# Reading the interface between a minibinder and CcmA

Our starting design is a 64-residue minibinder that lays a strand and a helix against CcmA, a bacterial cell shape determination protein. Every structure and binding outcome here is computed, and none is measured.

The target: MWEKKKEVEEIKAFLGQGAEFIGKLIFNGSVRIDGNFQGEIHGQGSLVVGEGALIKANIDVKSIYISGDVQGNIEVKEKINIHSTGKFLGDVNAPVFIMEEGALFDGRSHMAEAIEKKVDCRSENT

The starting binder: SPQEFDITINDDPDLPSMIVKIGKKEYVMRSLEDAEKAVEKMKKNGVISPSLYHFIFYFFLKNQ

Here is the predicted structure of the unmutated complex.
Amino acid sequence: MWEKKKEVEEIKAFLGQGAEFIGKLIFNGSVRIDGNFQGEIHGQGSLVVGEGALIKANIDVKSIYISGDVQGNIEVKEKINIHSTGKFLGDVNAPVFIMEEGALFDGRSHMAEAIEKKVDCRSENT
Amino acid sequence: SPQEFDITINDDPDLPSMIVKIGKKEYVMRSLEDAEKAVEKMKKNGVISPSLYHFIFYFFLKNQ
């Protein structure tokens, strides 16, 4: 008997190594990208970026797991996890930001607590 | 010059499972059979690539 996972257990679509896509990807469920993608990614589930992937995109998903190279703006509703081989260059807005040992981040992380609470320095004045 | 692809994947059984838009053309796929027909049309229009082919068929073989 094996345990079921609720959110990141099933990859429904897979953009394999060597792929080159430019455009817009809109999805539900979980998607894995190991190839190159430029443009826009909008999902209501999880995005898994594999080792060797190169992503240049505006990304709006529920959660993202980065083992490859990502450049652009990321907005997530739950979390971003940059694994030990992962690299992210750009802006991120996330309520939970996890960097594993060896992960690289170069850019601006702002509004990380804004999704959890309103801007703290002035949000309690009302 | 690179061709732009807009891809929509739907979980709702009342919607097409995958829609691929390339330029002004739209390829609506509800089944593996639809995917085969769509890829043949993309081939004739010169817009299919090995990676787009594998993306489409991976999805339908995994989820059908």
């Amino acid at each position: 008997m094996w345990e079921k996972k609720k959110e990141v257990e099933e990859i429904k679509a897979f953009l394999g190594q060597g792929a080159e896509f430019i455009g817009k990807l809109i999805f539900n469920g979980s998607v894995r990208i190991d190839g190159n993608f430029q443009g826009e990614i909008h999902g209501q589930g999880s995005l898994v970026v594999g080792e060797g992937a190169l992503i240049k995109a505006n990304i709006d998903v529920k959660s993202i797991y980065i083992s490859g190279d990502v450049q652009g703006n990321i907005e997530v509703k739950e979390k971003i996890n940059i694994h030990s081989t992962g690299k992210f260059l750009g802006d991120v807005n996330a309520p939970v930001f996890i960097m594993e040992e060896g992960a690289l981040f170069d850019g601006r992380s702002h509004m990380a607590e804004a999704i959890e609470k309103k801007v703290d320095c002035r949000s309690e004045n009302t | 010059s690179p061709q732009e692809f807009d891809i929509t994947i739907n979980d709702d059984p009342d919607l097409p499972s995958m829609i691929v838009k390339i330029g002004k053309k739209e390829y609506v796929m509800r089944s593996l059979e639809d995917a085969e027909k769509a890829v043949e049309k993309m081939k004739k229009n010169g817009v299919i690539s090995p990676s787009l082919y594998h993306f489409i068929f991976y999805f339908f073989l995994k989820n059908q």

The binder's first strand pairs with the target, backbone to backbone: its F5, I7 and I9 hydrogen-bond along target I22, K24 and I26. From the binder's second helix, L52 rests on target F21, while F55 and Y58 cover target A13 to L15. In a loop, binder D11 forms a salt bridge with target K12. We compare each design with the running best, from which it is made.

## 1. L52F+F59P

If L52F+F59P is engineered into this binder, the target is predicted to find it a looser partner. Binder position 52 still meets target F21, but binder N63 loses its hydrogen bond to target K12's backbone. Proline may distort the helix, though we cannot separate the two mutations.

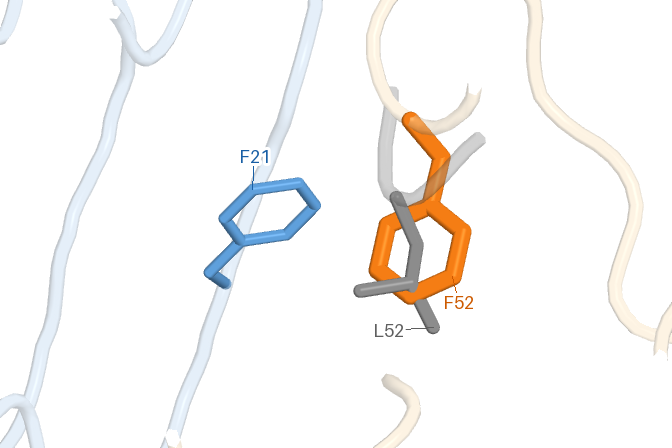
L52F beside target F21, with the old side chain gray, the new one orange and the target blue. The close-ups each come from a single predicted structure, whose polar contacts are dashed; only those that persist from model to model count as bonds in the text.

## 2. F55D

Were the binder to take on F55D, the expected result would be a loss of binding. Aspartate gains a hydrogen bond to target G16's backbone, but binder positions 55 and 58 both leave target A13. A charge is probably a poor substitute for a ring on this hydrophobic patch.

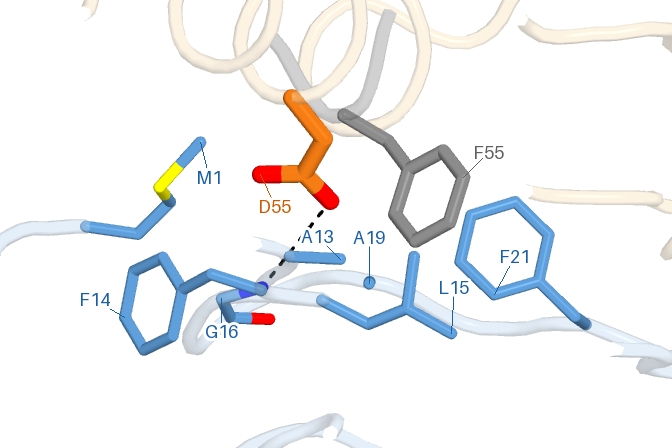
F55D among target A13, F14, L15 and G16.

## 3. F59D

With F59D, the predicted affinity falls. The phenylalanine only grazes target K12 and A13, but its replacement puts negative charge near target E10, suggesting repulsion. Binder D11 also loses its salt bridge.

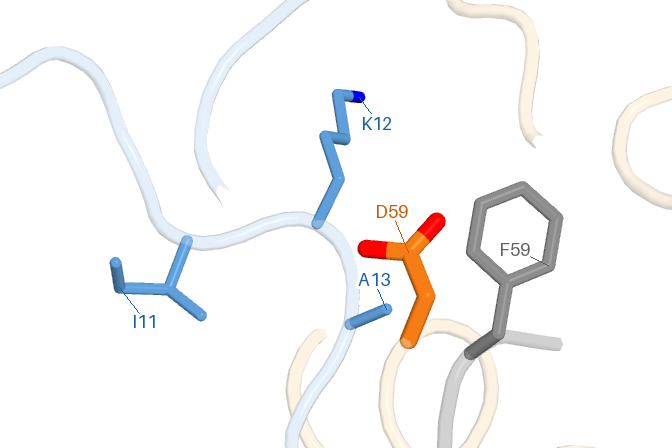
F59D near target I11, K12 and A13.

## 4. I9G

If we introduce I9G, the target is expected to find a far looser partner. Isoleucine leans on target F27 while its backbone pairs with target I26. The variant has no reliable placement, so we can only infer that glycine costs both packing and strand stiffness.

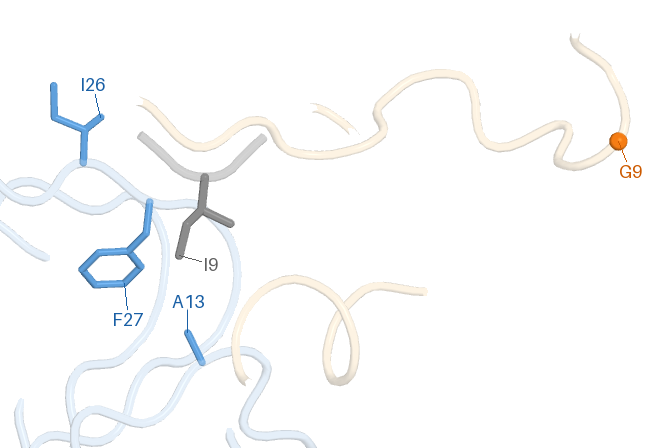
I9G laid onto the earlier pose, with target A13, I26 and F27.

## 5. I9T+Y58Q

Were the binder to adopt I9T+Y58Q, modelled binding would weaken. Threonine keeps the backbone pairing but leaves target F27, and glutamine keeps target F14 but leaves A13. Either smaller, polar side chain could be responsible.

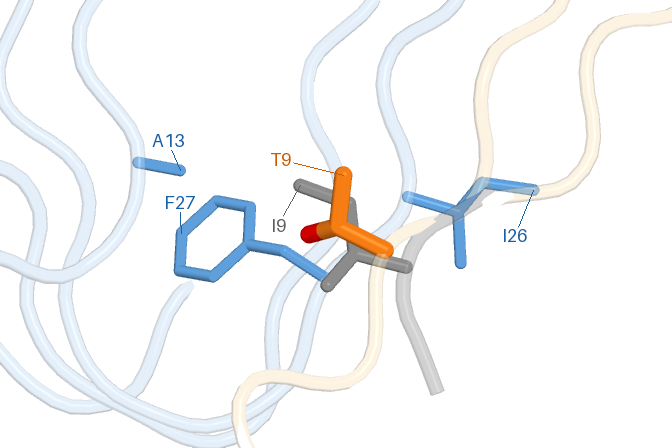
I9T with target A13, I26 and F27.

## 6. D11W

With D11W, computed affinity drops. Tryptophan lies against target K12, and its backbone hydrogen-bonds to target N28, but the salt bridge is gone. A bulky ring may suit this polar corner poorly.

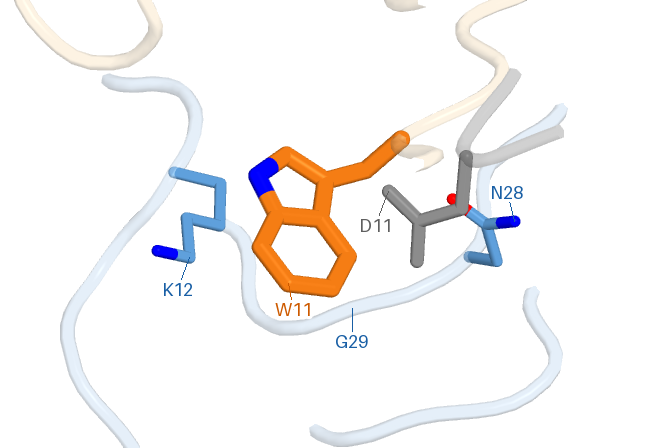
D11W beside target K12, N28 and G29.

## 7. D11P+F55S

If D11P+F55S goes in, the prediction is a much looser partner. No dependable pose emerges. Proline removes the charge facing target K12 and serine removes the ring covering target A13 to L15, so either could contribute.

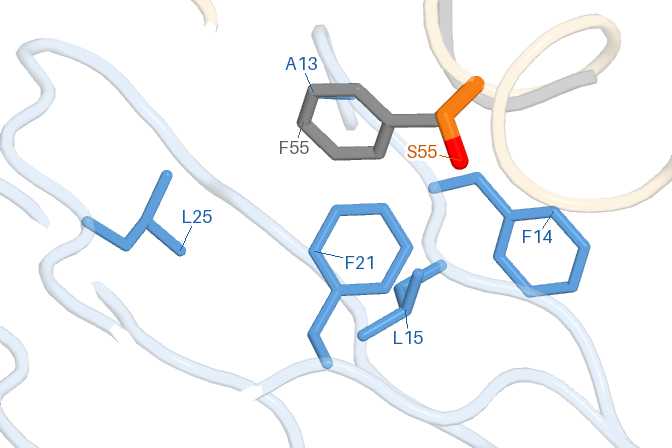
F55S overlaid on the earlier pose, with target A13, F14 and L15.

## 8. I7Y+S51L

Were the binder to carry I7Y+S51L, we would expect a large loss of binding. Originally, binder I7 nestles against target F21 and L25, and binder S51 against target A19. Both replacements are larger, so crowding is plausible, but the variant's placement is too uncertain to tell.

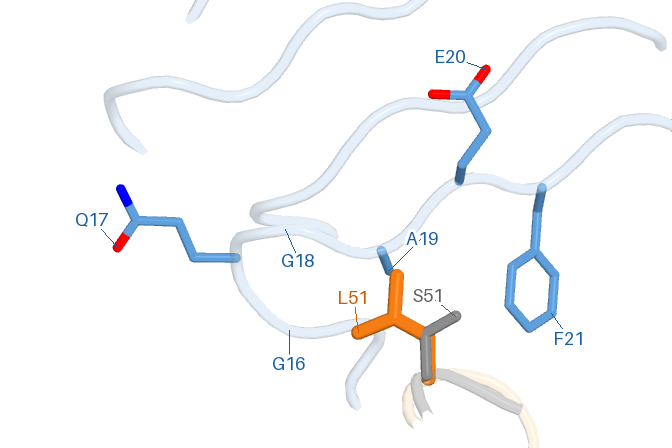
S51L superimposed on the earlier pose, near target G18, A19 and E20.

## 9. F59Y

With F59Y, predicted affinity rises. Where phenylalanine just brushes target K12 and A13, tyrosine settles against both. A ring with a polar tip plausibly suits this partly charged edge of the site. We carry F59Y forward as the running best.

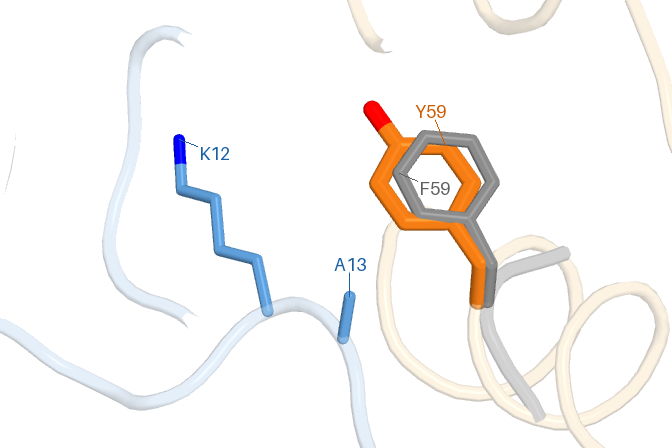
F59Y beside target K12 and A13.

## 10. I9M+Y59G

If we build in I9M+Y59G, the target is predicted to find a far looser partner. Methionine keeps target F27 and reaches A13 too, while glycine gives up the tyrosine's packing and binder N63 lets go of target K12. We might suspect glycine, which tends to destabilize helices, but neither mutation is tested alone.

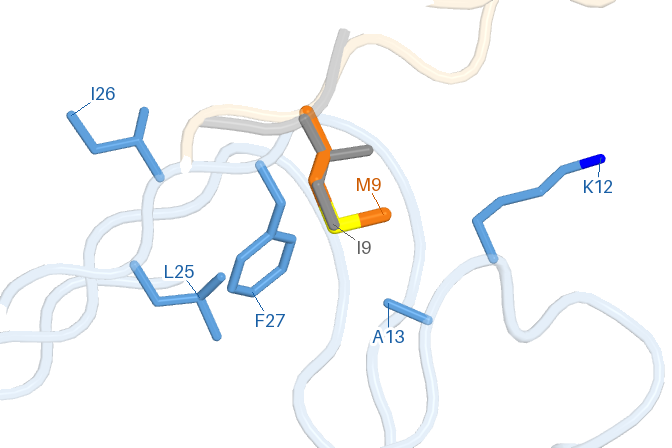
I9M among target A13, I26 and F27.

## 11. D11T

Were the binder to take on D11T, computed binding would decline. Threonine adds hydrogen bonds with target N28, but the salt bridge disappears and binder Y59 slips off target K12. Apparently the new bonds do not repay those losses.

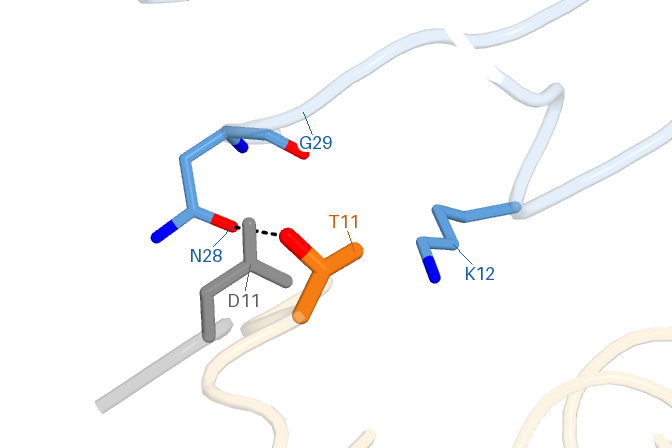
D11T with target K12, N28 and G29.

## 12. E4Y+F55V

With E4Y+F55V, modelled affinity falls sharply. Tyrosine keeps target I22 and adds G23. Valine touches target L15 and F21 but abandons A13 and F14. Losing that coverage is the likelier cause, given F55D, although the paired mutation leaves doubt.

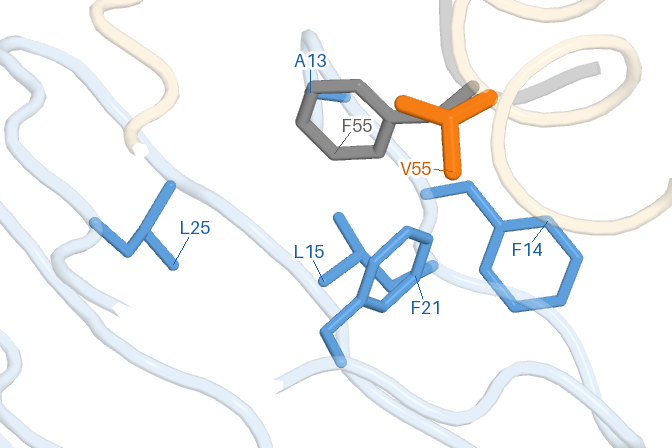
F55V among target A13, F14, L15 and F21.

## 13. K25N+Y59F

If K25N+Y59F is introduced, we expect a looser partner. Binder position 25 makes no lasting target contact in either form, while phenylalanine keeps target K12 but loses A13. The cost could lie there, or in an indirect effect of K25N on the binder's fold.

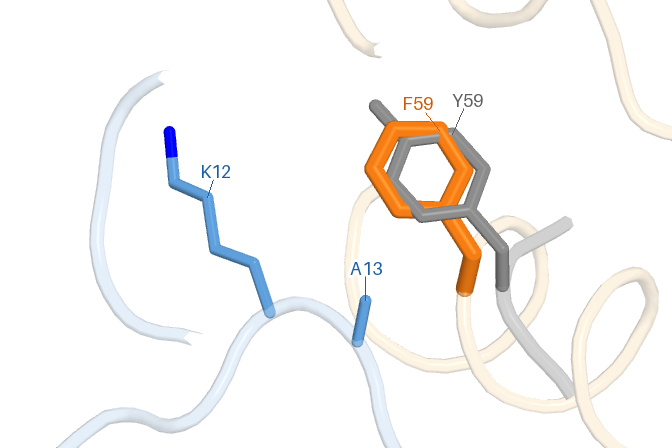
Y59F beside target K12 and A13.

## 14. I9L+P13D

Were the binder to adopt I9L+P13D, the predicted result would be an improvement in binding. Leucine preserves the contacts with target I26 and F27, and binder position 13 stays off the interface. Between them, binder N10 and the backbone of D11 gain hydrogen bonds to target N28, perhaps because the loop resettles. Neither mutation earns sole credit, and both join the running best.

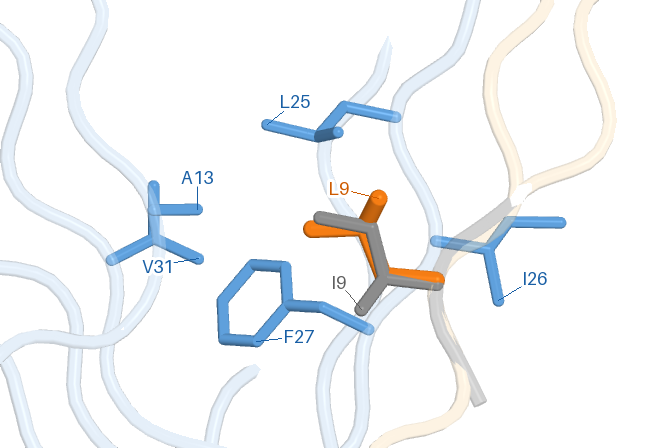
I9L among target L25, I26, F27 and V31.

## 15. F5L+D11E

With F5L+D11E, computed affinity rises. Leucine keeps target F21 and I22 but loses its backbone bond to target K24, while binder Q3 now pairs with target E20 and I22. The longer glutamate reaches target K12, adding to the backbone bond with target N28. Extended strand pairing or that extra reach could explain the gain, and we carry both mutations forward.

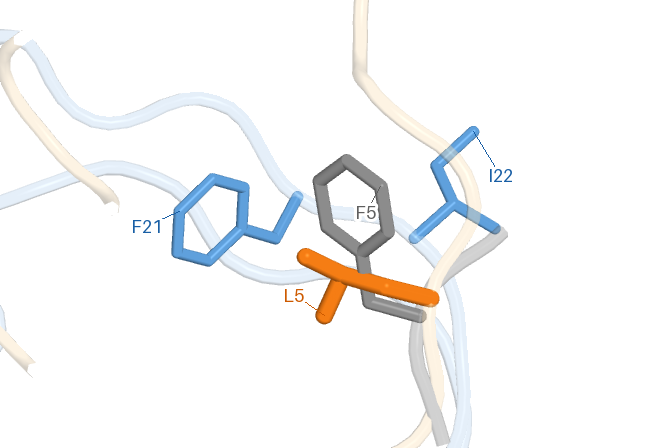
F5L beside target F21 and I22.

## 16. E11Q

If E11Q is engineered in, the target is predicted to find an essentially unchanged partner. Glutamine leaves target K12 and hydrogen-bonds to the backbone of target N28, G29 and S30. Charge therefore seems dispensable in this setting when other contacts compensate. The running best keeps E11.

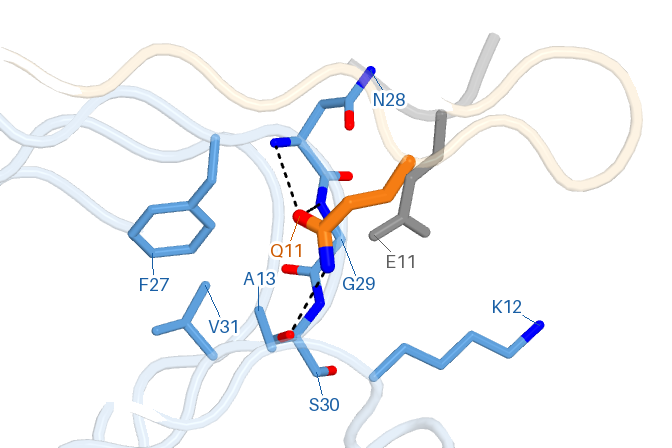
E11Q among target K12, N28, G29 and S30.

## 17. K62N+N63Q

Were the binder to carry K62N+N63Q, we would expect about the same binding. Asparagine gives up the lysine's salt bridge to target E10, while position 63 still rests on target K12. That bridge appears to contribute little, and neither mutation is kept.

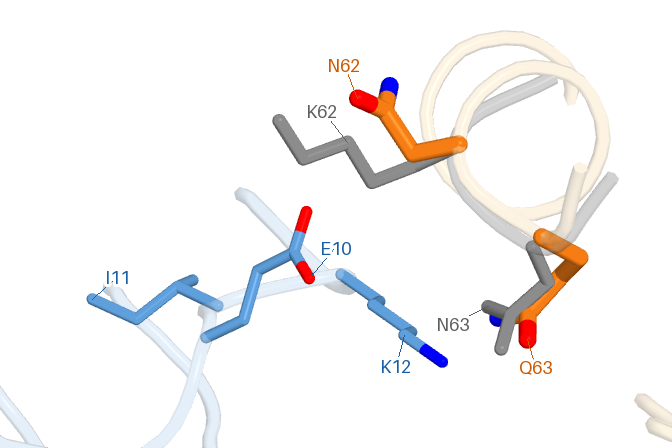
K62N+N63Q near target E10, I11 and K12.

## 18. D6A+Y58I

With D6A+Y58I, predicted affinity falls steeply. Alanine loses the aspartate's hydrogen bond to target K24's backbone. Isoleucine touches only target F14, where tyrosine spans K12 to F14. Both strand and helix give up contacts, so we cannot assign the loss to either.

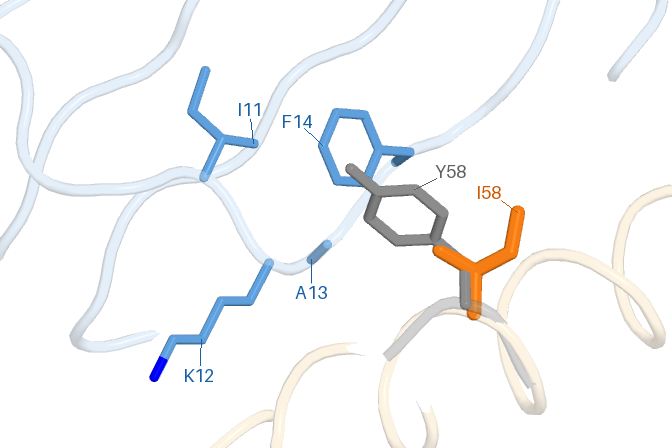
Y58I against target K12, A13 and F14.

## 19. Y59F

If Y59F goes in alone, the modelled partnership is about unchanged. The ring eases off target A13, while binder E11 gains contacts with target G29 and S30. Tyrosine's earlier advantage thus seems to depend on the surrounding sequence. The running best keeps Y59.

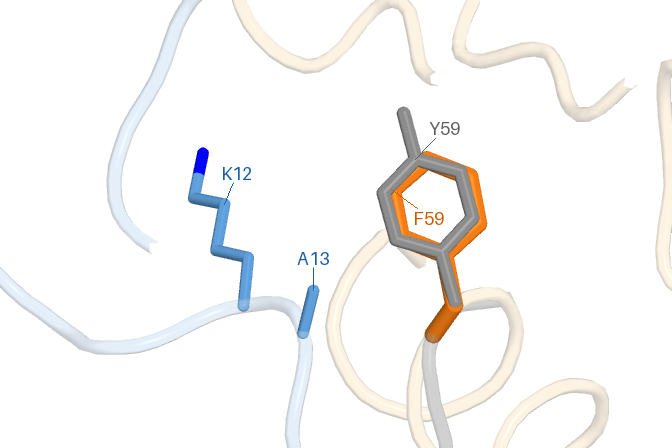
Y59F near target K12 and A13.

## What this target wants

The best design overall carries F5L+I9L+D11E+P13D+F59Y, and it is predicted to bind far better than the start, with a confidently modelled interface.

Its sequence: SPQELDITLNEDDDLPSMIVKIGKKEYVMRSLEDAEKAVEKMKKNGVISPSLYHFIFYYFLKNQ

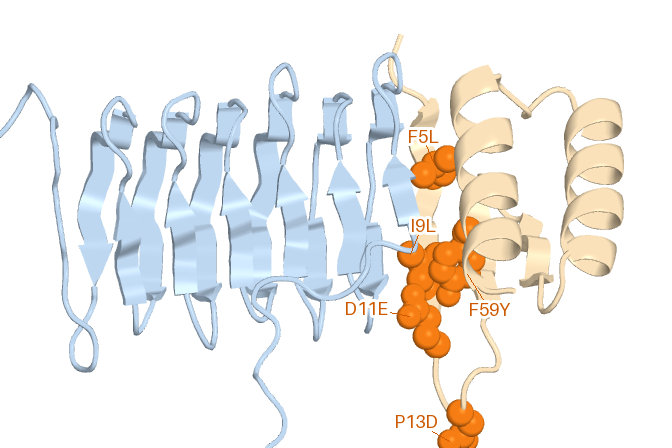
The final complex, with the target pale blue, the binder pale orange and side chains changed from the start as orange spheres.

The predictions favor a binder strand paired along target E20 to I26, with aliphatic side chains: leucine at 5 against target F21, isoleucine at 7 against target L25, and leucine at 9 against target F27. Just beyond, they favor hydrogen bonds around target N28, with glutamate or glutamine serving about equally at binder position 11.

On the binder's helix, they favor aromatic rings at 55 and 58 over target K12 to L15, and tyrosine at 59, where phenylalanine also serves in the final design. Binder positions 62 and 63 look tolerant.

They disfavor glycine at binder position 9, aspartate at 55 or 59, and tryptophan or threonine at 11. Less certainly, since the evidence comes from paired mutations, they also argue against smaller side chains at 58, extra bulk at 7 and 51, and helix breakers at 59.